Student: What surface does this minibinder cover on its target, the 8-oxo-dGTP diphosphatase from Candidatus Pelagibacterales?

Target sequence: MKIIYVSSCLLKKSNKVLITSRPKGKFLSGFWELPGGKLFNNESFEDCAVRELYEEIGVNINKTDLKNIDLITHRYKKNIIVMMIYLVEYWSGKIKLKEKQQLNWINAKQTKQFNFLPGSQMVFDRIYENYYKFFK

Starting binder: SEAVKAISELFDLDSSEEKLQKLLSAVIKLADELEDEDTIERILQAAAKVYSSAKSARRNGSSNRRGFRKNIQELMKILESIAEEEQ

Tutor: Two binder helices lie across a patch made mostly of target strands, where hydrophobic Ile3, Leu71, Val82 and Met84 sit alongside polar Asn68, Asp70 and Arg75. All structures and outcomes here are computed, and no experiment confirms them. Each step changes a binder residue in the parent, the best design so far.

Student: What about leucine in place of Lys55? In helix 3, the lysine rests against the target's Asn68 and Ile69 and hydrogen-bonds to the Asn68 backbone.

Tutor: The design comes out far ahead in the prediction and becomes the parent. Leucine gives up the hydrogen bond, keeps both neighbours and adds the target's Asp70. A nonpolar side chain probably covers this strand without the cost of partly burying a charge.

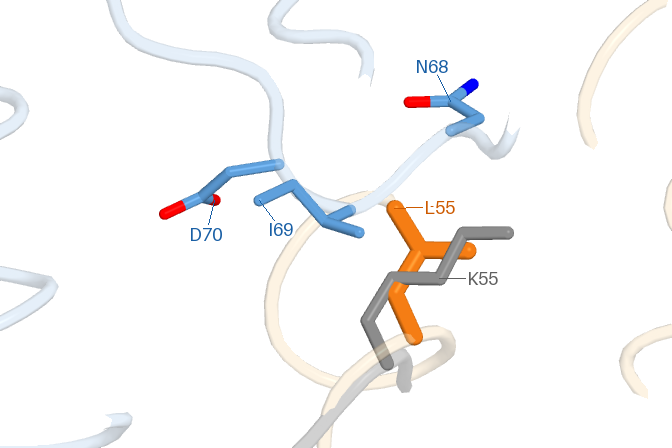
Leucine in place of Lys55 beside Asn68, Ile69 and Asp70, with the old side chain gray, the new one orange and target residues blue. The close-ups each come from a single predicted structure, whose polar contacts are dashed; the discussion ignores those that don't recur across predictions.

Student: And glutamate in place of Asp32, which grazes the target's Tyr5 from helix 2?

Tutor: The prediction hardly moves, so the parent stays. The longer acid hydrogen-bonds to Tyr5, perhaps merely replacing bonds to water.

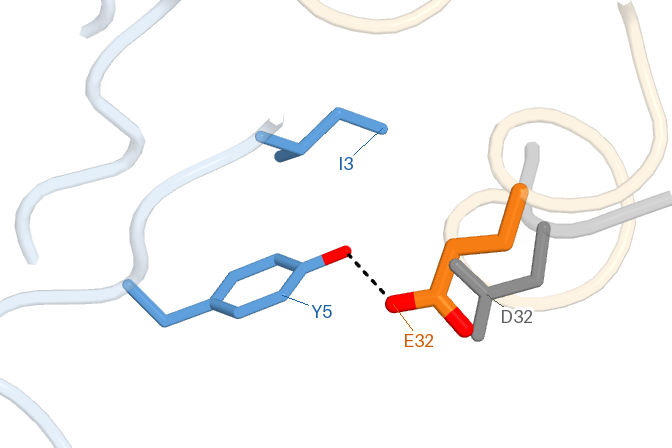
Glutamate in place of Asp32, with target Ile3 and Tyr5.

Student: Ala48, in helix 3, sits against the target's Leu71. How does leucine fare there?

Tutor: The design is far less likely to bind, by the model, which finds no reliable placement for it. The helix presumably lies too close to the strand to admit a larger side chain.

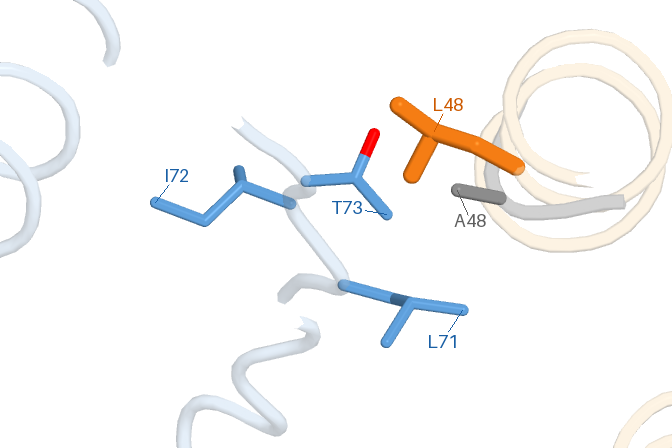
Leucine in place of Ala48, with target Leu71, Ile72 and Thr73.

Student: What about tryptophan in place of Leu24, which meets the target's Phe45 and Leu71 from helix 2?

Tutor: The modelled interaction gets much weaker. Tryptophan touches Leu71 and Val82, while the binder's Leu44 loses Val82, its Ile40 trades Ile3 for Ile80, and its Glu37 and Asp38 engage Arg75. The bulky ring seems to push the binder out of its fit.

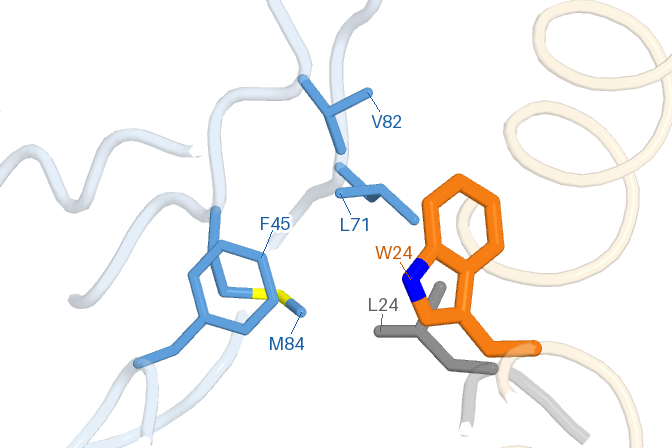
Tryptophan in place of Leu24, with target Phe45, Leu71, Val82 and Met84.

Student: Gln45, in helix 3, only brushes the target's Thr73. What does histidine do?

Tutor: It is predicted to be harmless, with no gain, and is not kept. Histidine hydrogen-bonds to Thr73, but that bond apparently adds little.

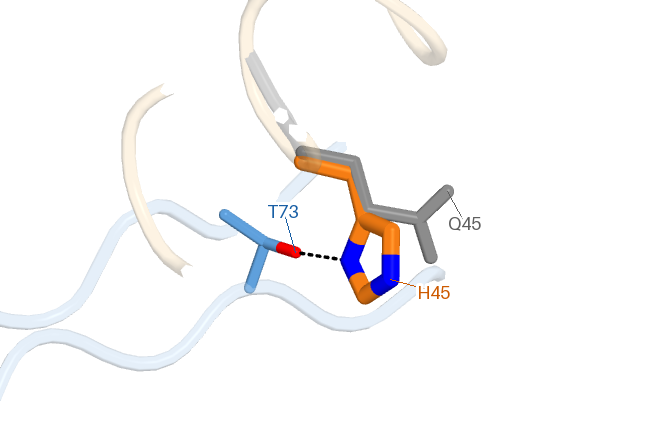
Histidine in place of Gln45, with target Thr73.

Student: Suppose valine takes the place of Leu24, next to the target's Phe45 and Leu71?

Tutor: That comes out behind in the prediction. Valine loses Phe45 and scarcely reaches Leu71, so it is probably too short to fill the space.

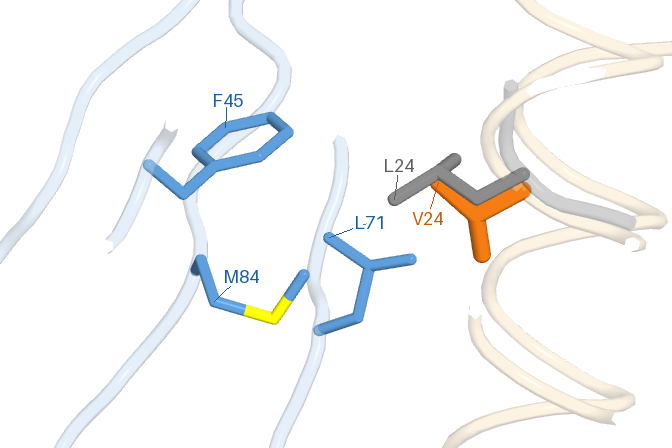
Valine in place of Leu24, with target Phe45, Leu71 and Met84.

Student: And lysine in place of Glu17, a helix 2 residue in faint contact with the target's Asn68?

Tutor: The design is about as likely to bind, by the model, and the parent stands. Lysine forms a salt bridge with the target's Glu46, but water may screen a pair at the edge of the interface.

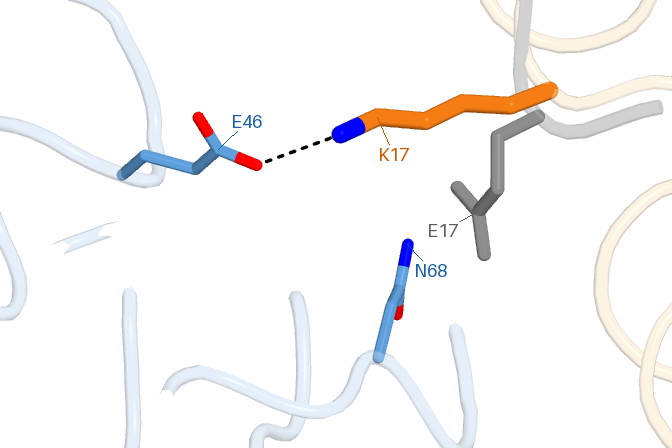
Lysine in place of Glu17, with target Glu46 and Asn68.

Student: Glu41, in helix 3, forms a salt bridge with the target's Arg75 and leans on Ile80. What happens with methionine?

Tutor: The change is predicted to be harmful. Methionine touches the target's His74, Arg75 and Ile80 but cannot pair with a charge. The binder's Asp38 picks up a bridge to Arg75, while its Glu37 loses a hydrogen bond to the Met1 backbone. An acid seems to serve best at position 41 itself.

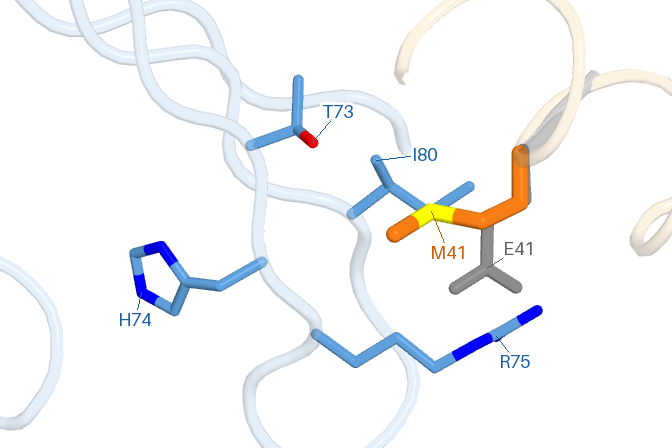
Methionine in place of Glu41, with target Thr73, His74, Arg75 and Ile80.

Student: What about tryptophan in place of Tyr51? From helix 3, the tyrosine hydrogen-bonds to the target's Asn68 and lies against it, Leu71 and Met84.

Tutor: The modelled interaction gets stronger, and this becomes the parent, with Leu55 retained. Tryptophan keeps the same partners and the hydrogen bond, and its broader ring probably covers them more fully. The binder's Ser52 also gains a hydrogen bond to the Leu71 backbone, though its Leu24 loses Phe45 and its Glu17 ends up near the like-charged Glu46.

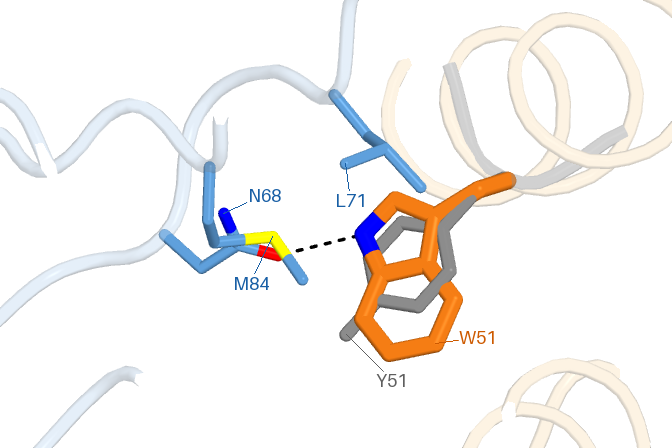
Tryptophan in place of Tyr51, with target Asn68, Leu71 and Met84.

Student: In this parent, Asp32 grazes the target's Ile3. How does glutamate do now?

Tutor: It comes out level and is not kept. The hydrogen bond to the target's Tyr5 returns, with extra contacts from helix 3 to Arg75 and Ile80, but these seem to matter little.

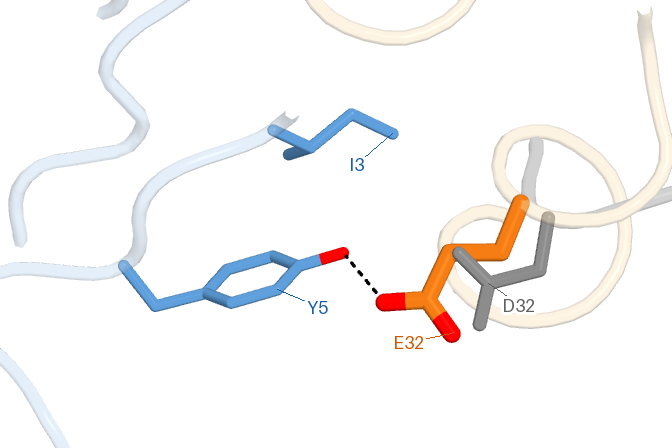
Glutamate in place of Asp32 in the Trp51 parent, with target Ile3 and Tyr5.

Student: And valine in place of Leu24, whose partner is now the target's Leu71?

Tutor: Here the design falls far behind in the prediction. Valine still touches Leu71, so the contacts don't explain the size of the drop. With tryptophan also unfavourable earlier, leucine's size and shape seem to matter, possibly for bracing the binder's own helices too.

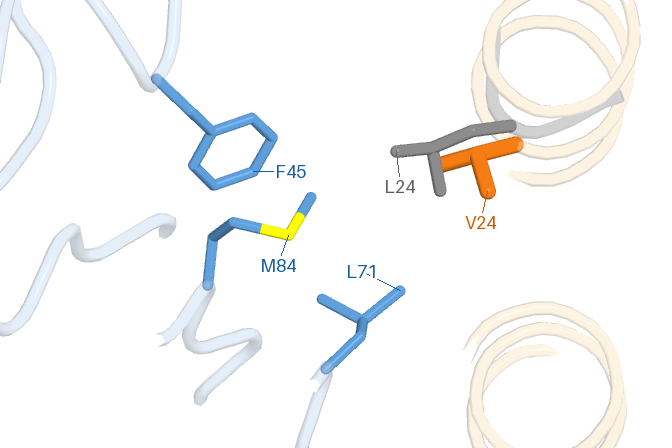
Valine in place of Leu24 in the Trp51 parent, with target Phe45, Leu71 and Met84.

Student: What about alanine in place of Gln45, with its light contact to the target's Thr73?

Tutor: The modelled interaction is essentially unchanged, and glutamine stays. Alanine also skims Thr73. Since histidine was neutral too, this side chain probably contributes little.

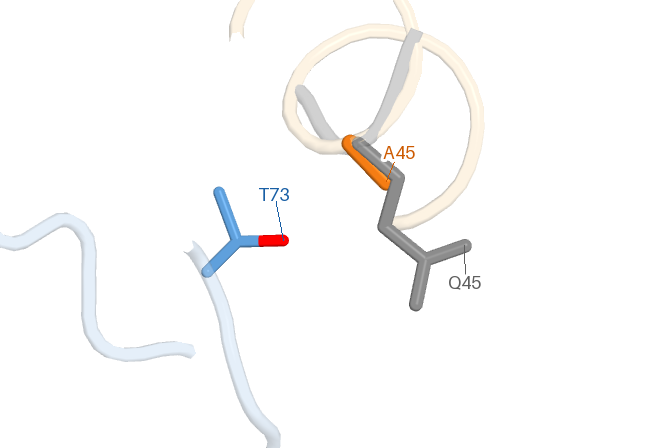
Alanine in place of Gln45, with target Thr73.

Student: Glu37, in helix 3, touches the target's Met1 and forms a salt bridge with Arg75. What does asparagine do?

Tutor: It is predicted to be harmless, though no help. Asparagine keeps Met1 and drops the bridge, which may be dispensable while the binder's Glu41 pairs with Arg75.

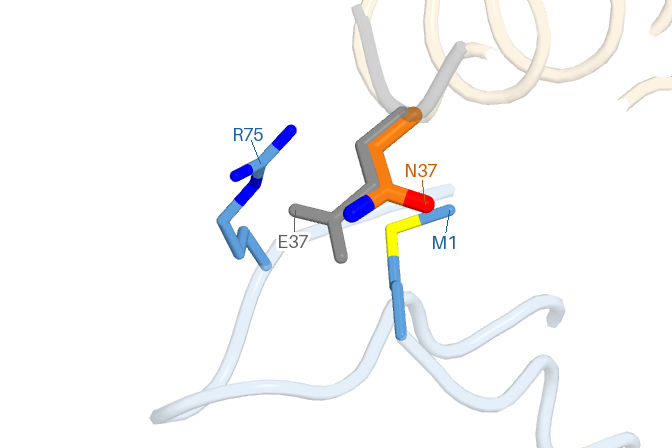
Asparagine in place of Glu37, with target Met1 and Arg75.

Student: And phenylalanine in place of Glu37, beside the same Met1 and Arg75?

Tutor: That comes out even with the parent. The ring rests on the target's Met1, while the binder's Ile40 loses that contact, so one may simply substitute for the other.

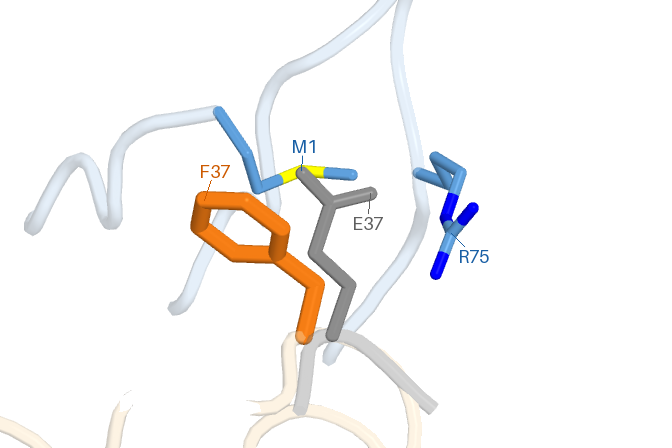
Phenylalanine in place of Glu37, with target Met1 and Arg75.

Student: How about methionine in place of that glutamate?

Tutor: The design is neither more nor less likely to bind, by the model, so Glu37 remains. Methionine reaches the target's Met1 and Ile80, the binder's Ile40 shifts from Met1 to Ile80, and its Asp38 pairs with Arg75. This end of the interface appears able to accommodate quite different side chains.

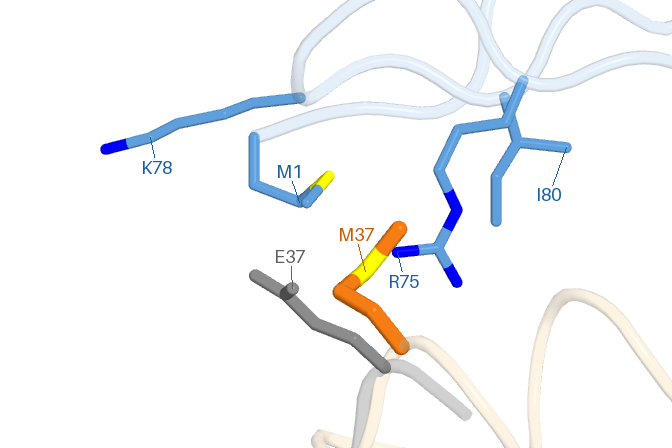
Methionine in place of Glu37, with target Met1, Arg75, Lys78 and Ile80.

Student: What about methionine in place of Trp51, which hydrogen-bonds to the target's Asn68 and covers it, Leu71 and Met84?

Tutor: The change is predicted to be very harmful. Methionine holds only Leu71, and the binder's Ser52 loses its bond to that residue's backbone, although its Leu24 regains Phe45. The site seems to need a broad ring with a hydrogen-bond donor, which tyrosine and tryptophan both supply.

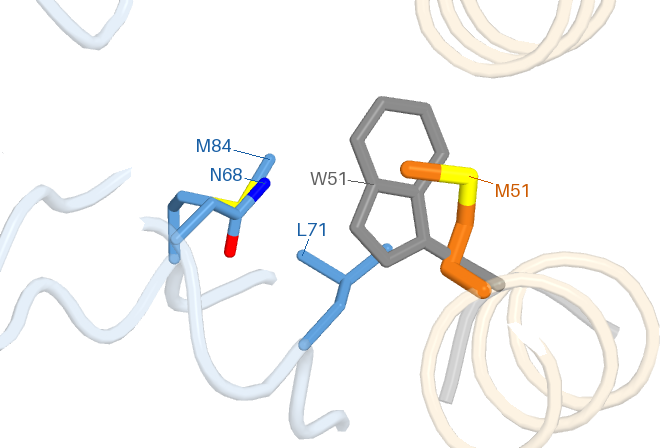
Methionine in place of Trp51, with target Asn68, Leu71 and Met84.

Student: Arg59, in helix 3, lies along the target's Tyr131 and hydrogen-bonds to it. How does asparagine fare?

Tutor: It finishes level in the prediction and is not kept. Asparagine makes no lasting contact with the target, which suggests the arginine's hold on this loop residue is optional.

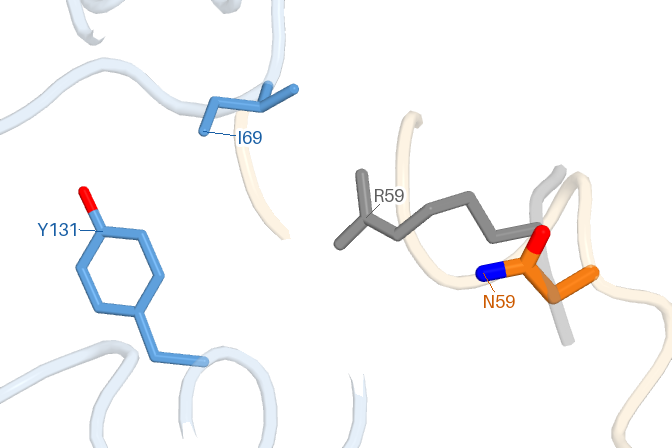
Asparagine in place of Arg59, with target Ile69 and Tyr131.

Student: And glutamine in place of Leu44, which sits against the target's Ile3 and Val82 from helix 3?

Tutor: The modelled interaction gets far weaker, and no dependable bound arrangement emerges. A polar amide among these hydrophobic residues would probably shed water without finding hydrogen-bond partners.

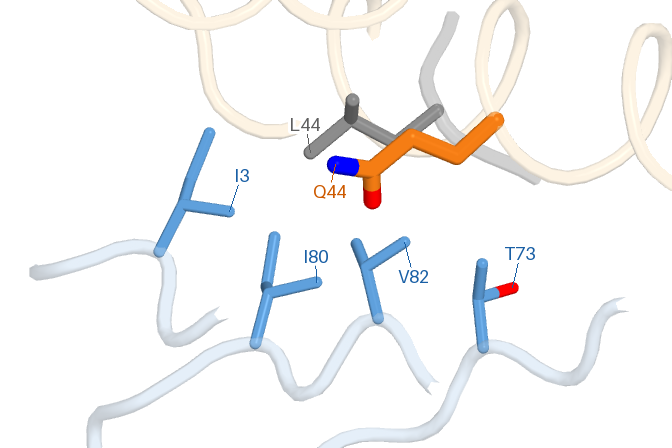
Glutamine in place of Leu44, with target Ile3, Thr73, Ile80 and Val82.

Student: Which design is best overall?

Tutor: The one with leucine in place of Lys55 and tryptophan in place of Tyr51. It comes out far ahead of the start in the prediction, with a confidently modelled interface.

Final binder: SEAVKAISELFDLDSSEEKLQKLLSAVIKLADELEDEDTIERILQAAAKVWSSALSARRNGSSNRRGFRKNIQELMKILESIAEEEQ

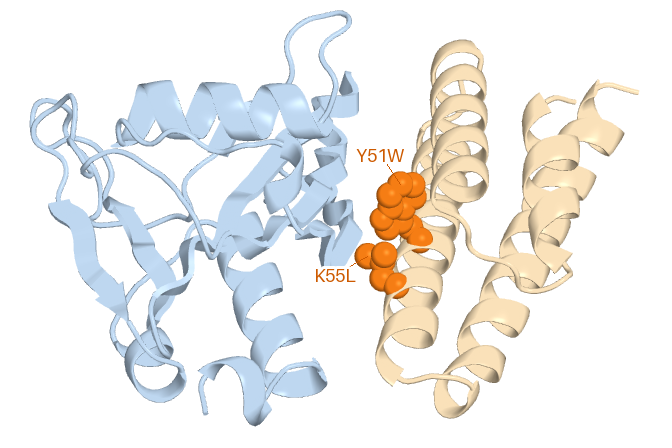
The whole final complex, with the target pale blue, the binder pale orange and side chains that differ from the start as orange spheres.

Student: So what does this target want from a binder?

Tutor: The predictions favor a closely fitted, mostly hydrophobic face. On the binder, that means leucine at 55 over the target's Asn68, Ile69 and Asp70, and an aromatic hydrogen-bond donor at 51, preferably tryptophan, against Asn68, Leu71 and Met84. They also favor leucine at 24 and a small alanine at 48 beside the target's Leu71, a nonpolar residue at 44 against Ile3 and Val82, and glutamate at 41 facing Arg75.

Binder positions 17, 32, 37, 45 and 59 tolerate the changes tried, and new polar contacts there bring no predicted gain. The predictions argue against bulk at 48, a larger or smaller residue at 24, a polar one at 44, and giving up the acid at 41 or the ring at 51.